# Designing a nanobody against a bacterial YCII-related domain-containing protein

Target sequence: MSTVYIVILTYIKPLEEIDAAIPAHVEWLKKGYAEGIFLASGRRVPRNGGVILAKSESLASLEERLREDPFQRLKLATADIIPFEPSMKTERLANVF

Starting nanobody, numbered sequentially along the chain: EVQLVESGGGVVQPGRSLRLSCAASGFSMEDSFMHWVRQAPGKGLEWIGNIDPLDNTNYNPSLKSLVTISRDDSTNTLYLQMNSLRAEDTAIYYCARSHDDFRGNLELFQSWGKGTLVTVSS

Folding the sequences together gives this model.
């Protein structure tokens, strides 16, 4: 059982600026998925940010990765990271965590 | 300028298969959510499905067994494969683009093609 990270992105700029940066943000996300770090991601409801579910070797490694997010580099969103250890999960997730 | 151009429509007999194409220009399809939507005569728009930037597909449950969505990033082209066509599949078929996962929320789609007509008739 390893530590799983919930990354909460909160937009701090108008949605027009967010939307303009989404293609670059998605390109960054794809790198995280390709390396097996990101497990899921999506927009928040209501649309005021996003959430990324990540499995990283360390908090520091994840923080380094987040610094490269276009939303961070362009100061479009803040990021809060919540580490947790999944002690209960459905059987469908048994091989994910 | 973003453009989406559908092709491959026409008259086809029931039970046959048809592949529709959507050529995109002005953006890279591989970083977008790409959708197929149809409108049967006298009906509202019906979302068929999408393909996301990770190449995962999602389908309208009522159509899932009948359709397959794919894309070719090297040619910037989206495809809709339709099998075992029935008269009720007669519709104008549109491709569309969105910036985010707005599954089924058609008013939030950023760009639409002009559509291609498919007529399933004996």
């Amino acid at each position: 059982m390893s530590t799983v990270y919930i990354v909460i992105l909160t937009y701090i700029k108008p949605l027009e600026e967010i939307d303009a940066a989404i293609p670059a943000h998605v390109e960054w996300l794809k790198k995280g998925y390709a390396e097996g770090i990101f497990l899921a991601s999506g927009r928040r409801v209501p649309r005021n940010g996003g959430v990324i579910l990540a499995k990283s070797e360390s908090l520091a490694s994840l923080e380094e990765r987040l610094r490269e997010d276009p939303f961070q580099r362009l100061k479009l969103a803040t990021a809060d990271i919540i580490p947790f250890e999944p002690s209960m999960k459905t059987e469908r997730l048994a091989n994910v965590f | 300028e973003v453009q989406l151009v559908e092709s491959g429509g026409g008259v086809v007999q029931p039970g046959r298969s048809l592949r529709l194409s959507c050529a995109a220009s002005g953006f890279s399809m591989e970083d977008s959510f790409m959708h197929w939507v149809r409108q049967a005569p006298g009906k509202g728009l019906e979302w068929i499905g999408n393909i996301d930037p990770l190449d995962n597909t999602n389908y309208n449950p009522s159509l899932k067994s009948l359709v397959t969505i794919s894309r070719d990033d090297s040619t910037n082209t989206l495809y809709l494969q339709m099998n075992s066509l029935r008269a009720e599949d007669t519709a104008i078929y549109y491709c569309a683009r969105s910036h985010d996962d707005f599954r089924g929320n058609l008013e939030l789609f950023q760009s639409w093609g002009k559509g291609t007509l498919v007529t399933v008739s004996s």

All structures and binding outcomes here are computational estimates, and none has been measured.

## The three CDR loops

What happens when the starting nanobody, our first reference, takes the edits D31N/D100S/F102Y?

Result: The mutant is a poorer predicted binder. In the reference, D31 in CDR1 forms a salt bridge with target K30 while lying near the like charge of target E27, and D100 and F102 in CDR3 rest against target R43. Removing acids near these basic residues may cost attraction, but the mutant cannot be placed reliably on the target, so its contacts are unknown.

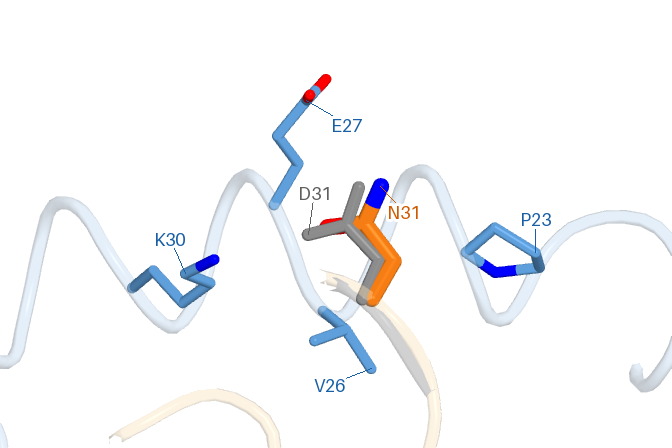
D31N is overlaid on the reference pose, with the old side chain gray, the new one orange, and target P23, V26, E27 and K30 blue. Only one of the repeated predictions is pictured each time, with dashes for its possible hydrogen bonds; the discussion ignores those that don't recur across predictions.

How does the starting design respond to P53L/F102Y?

Result: The modelled interaction gets weaker. P53 in CDR2 normally lies against target V26, and F102 against target R43; the mutant has no dependable binding geometry. Leucine is hydrophobic but lacks the ring with which proline restrains a backbone, so a change in loop shape is one possible cause.

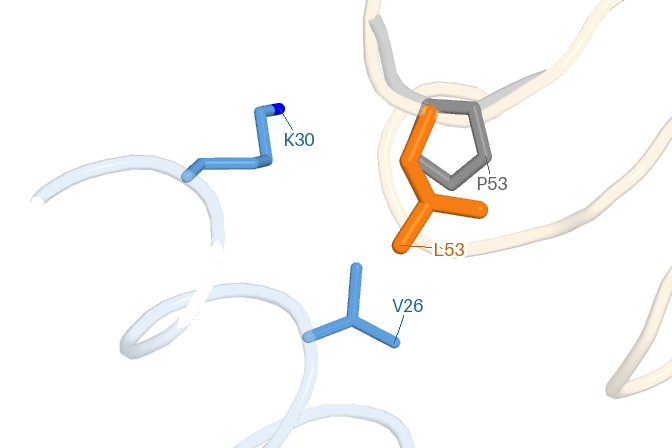
P53L is superimposed on the reference pose beside target V26 and K30.

What about small polar residues at the same positions, P53S/F102T?

Result: This mutant scores below the reference. It gives up both the proline that meets target V26 and the aromatic ring that meets target R43, and its placement is uncertain. Serine and threonine offer less nonpolar surface, though either edit could be responsible.

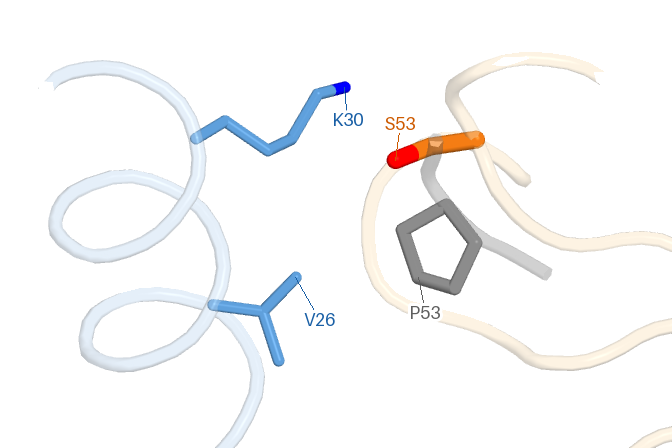
P53S is laid onto the reference pose near target V26 and K30.

What follows from an edit in each loop, D31Y/P53Y/H99E?

Result: Predicted binding weakens, and the starting design remains the reference. The edits remove the acid paired with target K30, the proline beside target V26 and the histidine touching target I22. A charged glutamate may be a poor neighbor for isoleucine, but there is no trustworthy pose in which to check that idea.

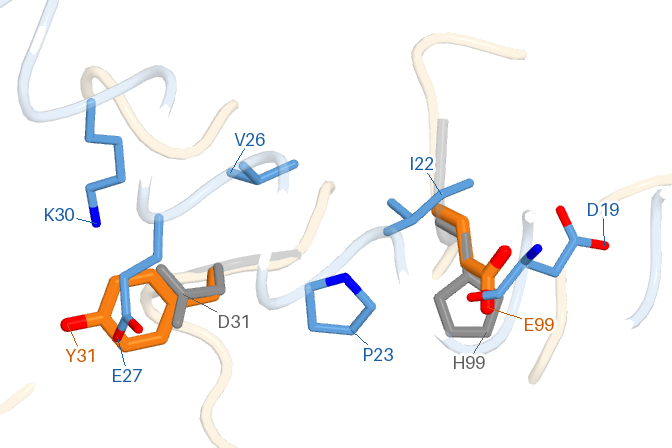
D31Y and H99E appear on the reference pose with target D19, I22, P23, V26, E27 and K30.

## CDR3 and CDR1 position 32

How does H99L/D100E/F102Y, entirely within CDR3, compare?

Result: It is a better predicted binder and becomes the reference. L99 keeps the contact histidine made with target I22 and adds target D19. Where D100 touched only target R43, the longer E100 also reaches target I22 and forms a salt bridge with target R47. Y102 stays against R43 and hydrogen bonds to R47. Closer nonpolar packing and a longer reach for the acid plausibly help, but the edits share the credit. F102Y also appeared in losing mutants, a reminder that a combination's outcome says little about each member.

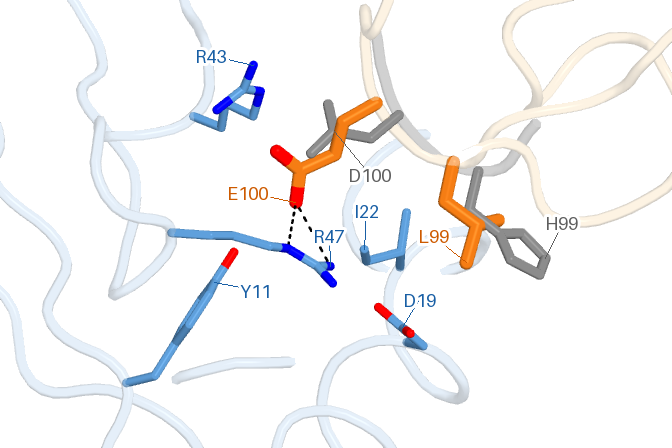
D100E and H99L are shown among target Y11, D19, I22, R43 and R47.

With that CDR3 in place, what does S32F do in CDR1?

Result: The modelled interaction gets stronger, and F32 is carried forward. Serine had no consistent contact with the target, whereas phenylalanine settles against P23 in a target helix. Aromatic rings often stack well on proline, which likely explains the gain from this single edit. It comes even though E100 loses its packing against target R47, while keeping the salt bridge, and Y102 loses its hydrogen bond there.

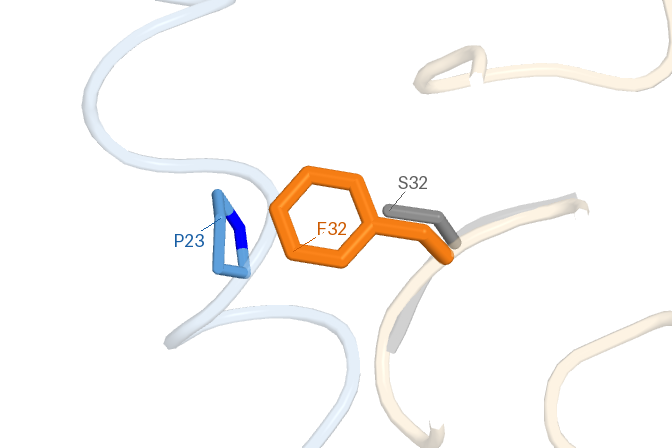
S32F is shown next to target P23.

And if the same position takes an arginine, F32R?

Result: The mutant scores far below the reference. R32 only grazes target P23, on which phenylalanine rested, and a contact gained between E100 and target I22 does not compensate. Taken together, serine, phenylalanine and arginine suggest that this position needs a broad nonpolar face, which a long, charged side chain cannot supply.

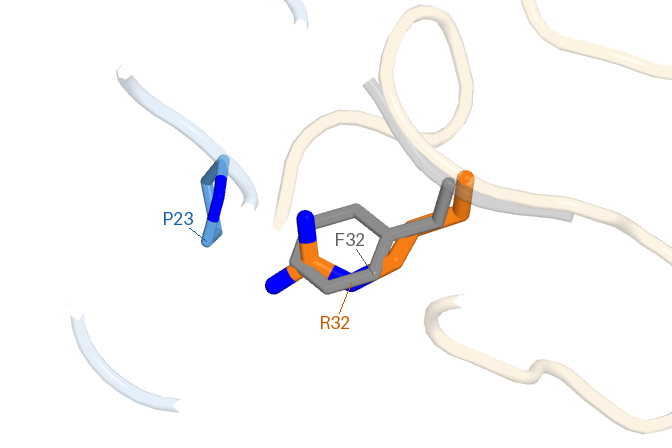
F32R is drawn with target P23.

What does a run of serines in CDR3, E100S/D101S/Y102S, do?

Result: The modelled interaction gets much weaker. In the reference, E100 and Y102 lean on target R43, E100 pairs with the charge of target R47, and D101 has a backbone hydrogen bond with R43. No convincing pose emerges for the mutant. Serines are short and neutral, so they probably offer this arginine-rich patch too little surface and charge.

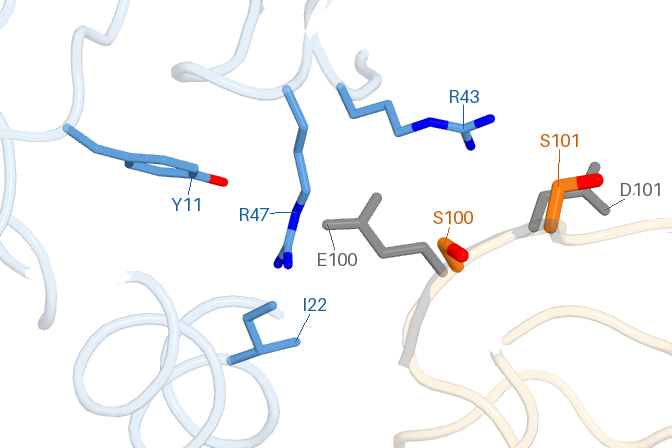
E100S and D101S are placed on the reference pose with target Y11, I22, R43 and R47.

## The target helix and the nearby arginines

Does the length of an acid matter, as in E30D/D101E?

Result: The mutant scores above the reference and replaces it. Binder E30 had a backbone hydrogen bond with target K30 but sat close to the negative target E27. The shorter D30 keeps that bond, no longer crowds E27 and gains a salt bridge with K30. Meanwhile, position 101 loses its backbone bond with target R43, and E100 loses its salt bridge with target R47. Better charge pairing at binder position 30 is the likeliest explanation, although that edit is not tested alone.

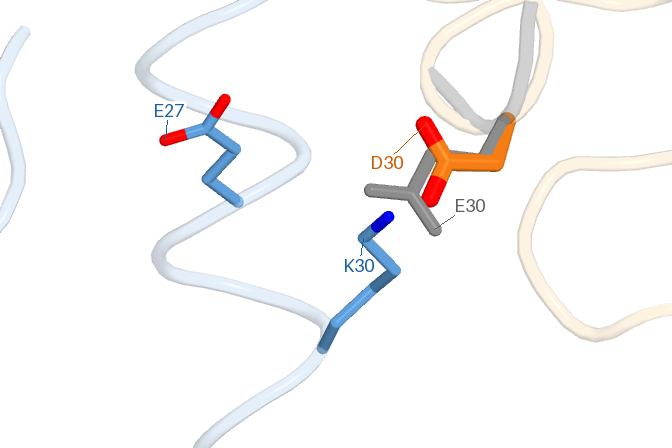
E30D is shown with target E27 and K30.

How does the new reference take D30L/P53V/L54Q?

Result: The mutant is a far poorer predicted binder. Leucine cannot reproduce the salt bridge from D30 to target K30, valine replaces the proline on target V26, and polar glutamine replaces the leucine against target Y33. With no reliable placement for the mutant, the loss cannot be divided among these edits.

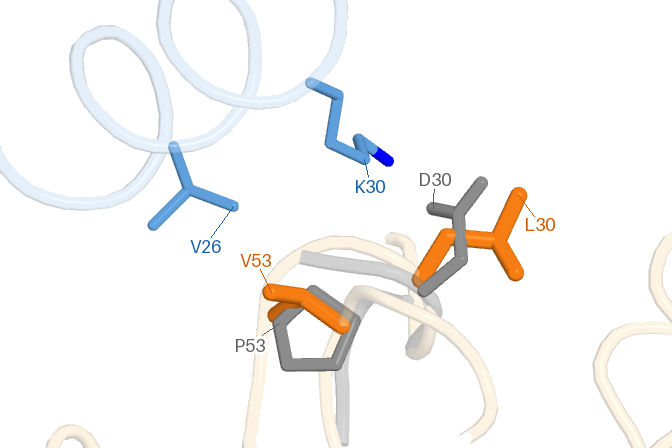
D30L and P53V are overlaid on the reference pose by target V26 and K30.

What comes of D31E/L99F/E100G?

Result: Predicted binding falls sharply. In the reference, D31 touches target P23 and E27 and pairs with target K30, L99 fits against target D19 and I22, and E100 now forms a salt bridge with target R43. The mutant's contacts are unresolved. Glycine removes the side chain that paired with R43, and phenylalanine may fit poorly where leucine sat.

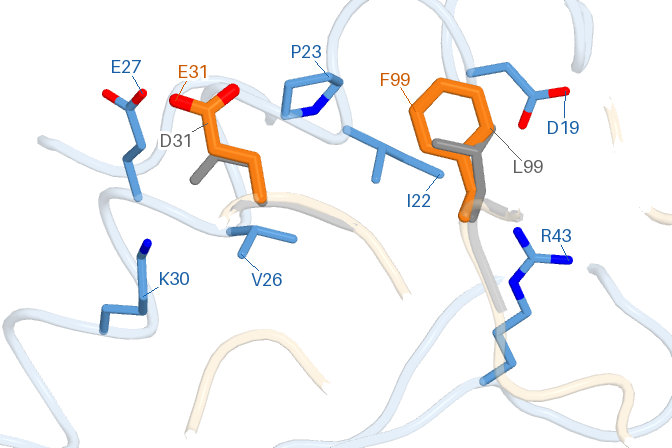
D31E and L99F are set on the reference pose with target D19, I22, P23, V26, E27, K30 and R43.

What if one acid is reversed in charge and another made neutral, D31R/E100N?

Result: This mutant scores well below the reference. Arginine might seem a natural partner for target E27, but target K30 is also close and could repel it. Asparagine, for its part, cannot keep the salt bridge from E100 to target R43. Both are inferences from the reference, since the mutant finds no clear binding mode.

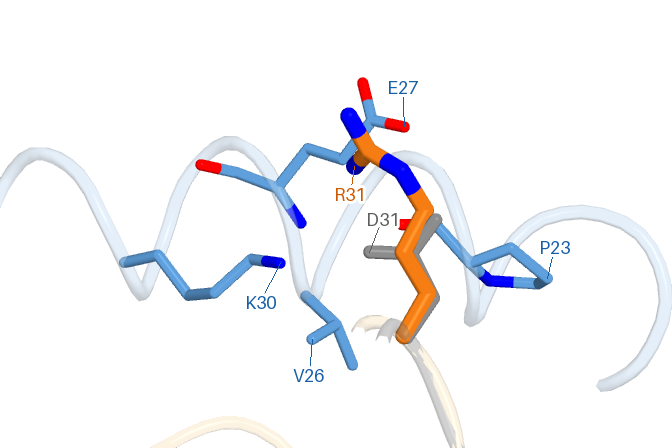
D31R is superimposed on the reference pose near target P23, V26, E27 and K30.

Where does D31L/D55G/E101D leave the design?

Result: The modelled interaction gets stronger, and this mutant becomes the reference. L31 keeps the contacts aspartate made with target P23 and E27, giving up the salt bridge with target K30 but also shedding a negative charge beside E27. Elsewhere, L99 gains contact with P23, and Y102 comes back against target R43. Neither position 55 nor position 101, now restored to aspartate, steadily touches the target before or after. A nonpolar residue may suit the mixed charges around position 31, though the other edits could help by altering loop shape.

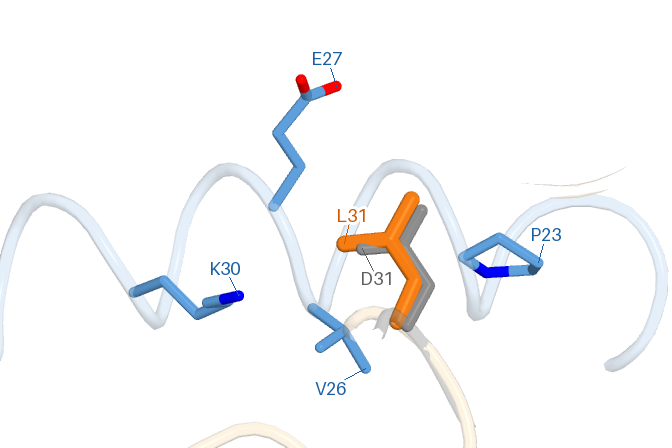
D31L is shown against target P23, V26, E27 and K30.

## CDR2 and target Y33

What does an aromatic ring in CDR2, L54Y, do?

Result: The mutant is a much poorer predicted binder. L54 lies against target Y33, and with tyrosine in its place the nanobody can no longer be positioned with confidence. Because this is a single edit, the loss belongs to position 54. The larger, more rigid side chain may not fit the space that leucine occupies.

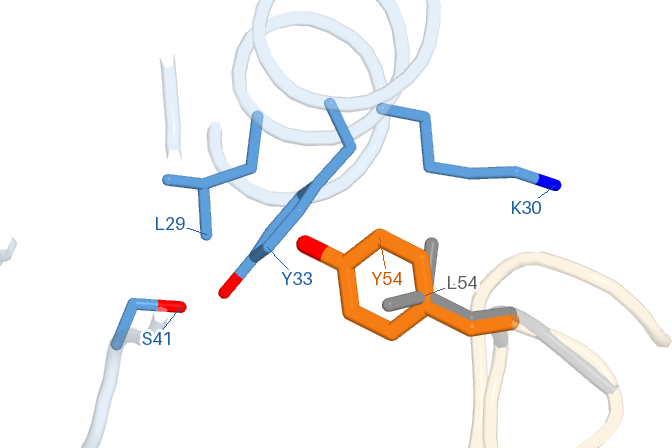
L54Y is laid onto the reference pose among target L29, K30, Y33 and S41.

How about the smaller side chains of L54V/Y102F?

Result: The mutant scores below the reference. V54 still meets target Y33 and F102 still meets target R43, so the contacts do not explain the drop. Valine's shorter reach or the missing tyrosine hydroxyl could matter, and this pair cannot distinguish them.

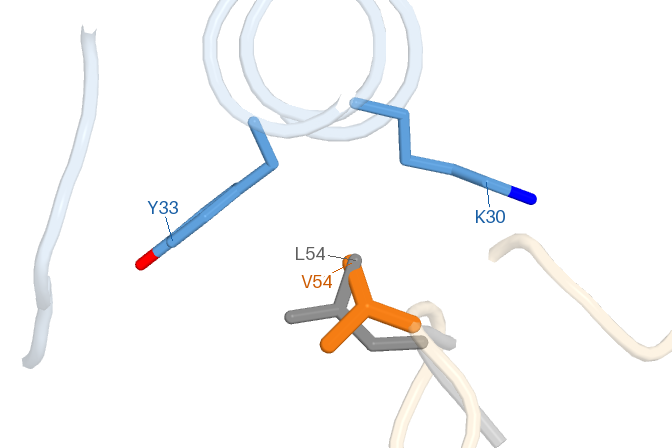
L54V is drawn beside target K30 and Y33.

## CDR1 position 31 and its neighbors at the interface

What happens with a proline in CDR1, L31P?

Result: The modelled interaction gets weaker. P31 touches target P23 and E27, as leucine did, and adds target V26, so touching more residues is no guarantee of a gain. Proline restricts the backbone and removes an amide hydrogen, which may be unfavorable at this point in the loop.

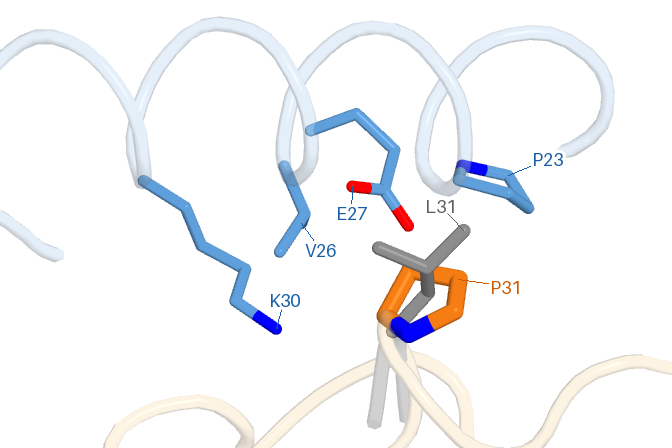
L31P is shown with target P23, V26, E27 and K30.

How does L31Y/L99I/E100D fare?

Result: It scores far below the reference. Y31 contacts target E27 and K30 but loses target P23. I99 also loses P23 while keeping target D19 and I22, and D100 preserves both the packing and the salt bridge with target R43. The retreat from P23 is a plausible cause and echoes F32R, although the shorter acid may contribute too.

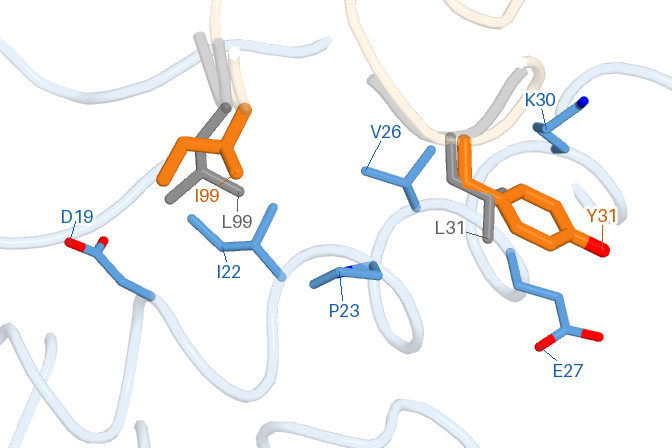
L31Y and L99I appear with target D19, I22, P23, V26, E27 and K30.

What is the effect of L31E/F32I/E100Y?

Result: The mutant is a far poorer predicted binder. It returns an acid to the position beside target E27, removes the aromatic ring from target P23 and takes away the charge that paired with target R43. Any of these could hurt, and the mutant's pose is too uncertain to say which does.

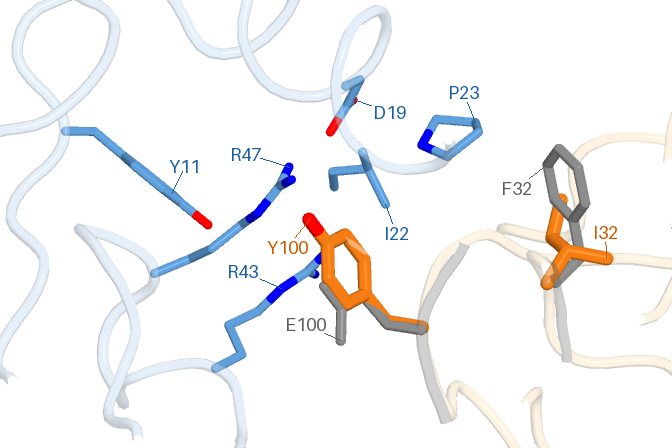
E100Y and F32I are overlaid on the reference pose with target Y11, D19, I22, P23, R43 and R47.

## The whole interface

The best design is the reference established by D31L/D55G/E101D. It differs from the start by E30D/D31L/S32F/D55G/H99L/D100E/F102Y and is a far better predicted binder, with a confidently modelled interface.

Final sequence: EVQLVESGGGVVQPGRSLRLSCAASGFSMDLFFMHWVRQAPGKGLEWIGNIDPLGNTNYNPSLKSLVTISRDDSTNTLYLQMNSLRAEDTAIYYCARSLEDYRGNLELFQSWGKGTLVTVSS

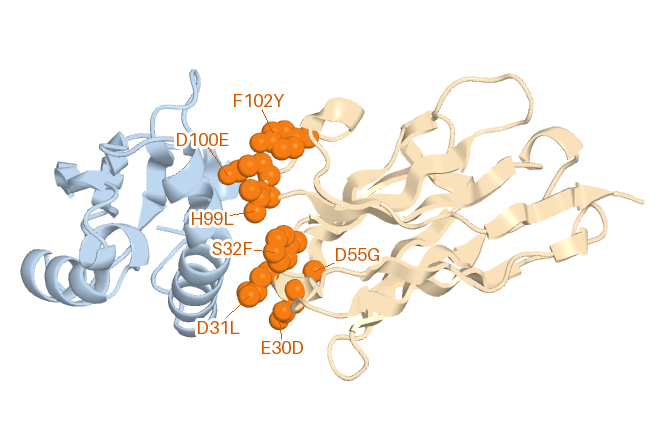
The final complex is shown with the target pale blue, the binder pale orange and the side chains that differ from the start as orange spheres.

What, then, does this target want from a binder? The predictions favor nonpolar side chains gathered around target P23. Binder L31, F32 and L99 all touch it, and L99 extends to target D19 and I22. The evidence is most direct at position 32, where phenylalanine scores above both serine and arginine, and at position 31, where leucine scores above proline.

Around that patch, the predictions favor acids matched to basic partners: a short D30 for target K30, and E100 for target R43, with the ring of Y102 alongside. These preferences come from combined edits and are less certain individually. In CDR2, they favor keeping P53, which rests on target V26 and has a backbone hydrogen bond with target K30, and a medium-sized aliphatic L54 against target Y33.

The clearest things to avoid are arginine at binder position 32, tyrosine at 54 and proline at 31. Replacing P53 or removing the negative charge at position 100 also looks risky, since every mutant that does either is a poorer predicted binder, though always in the company of other edits.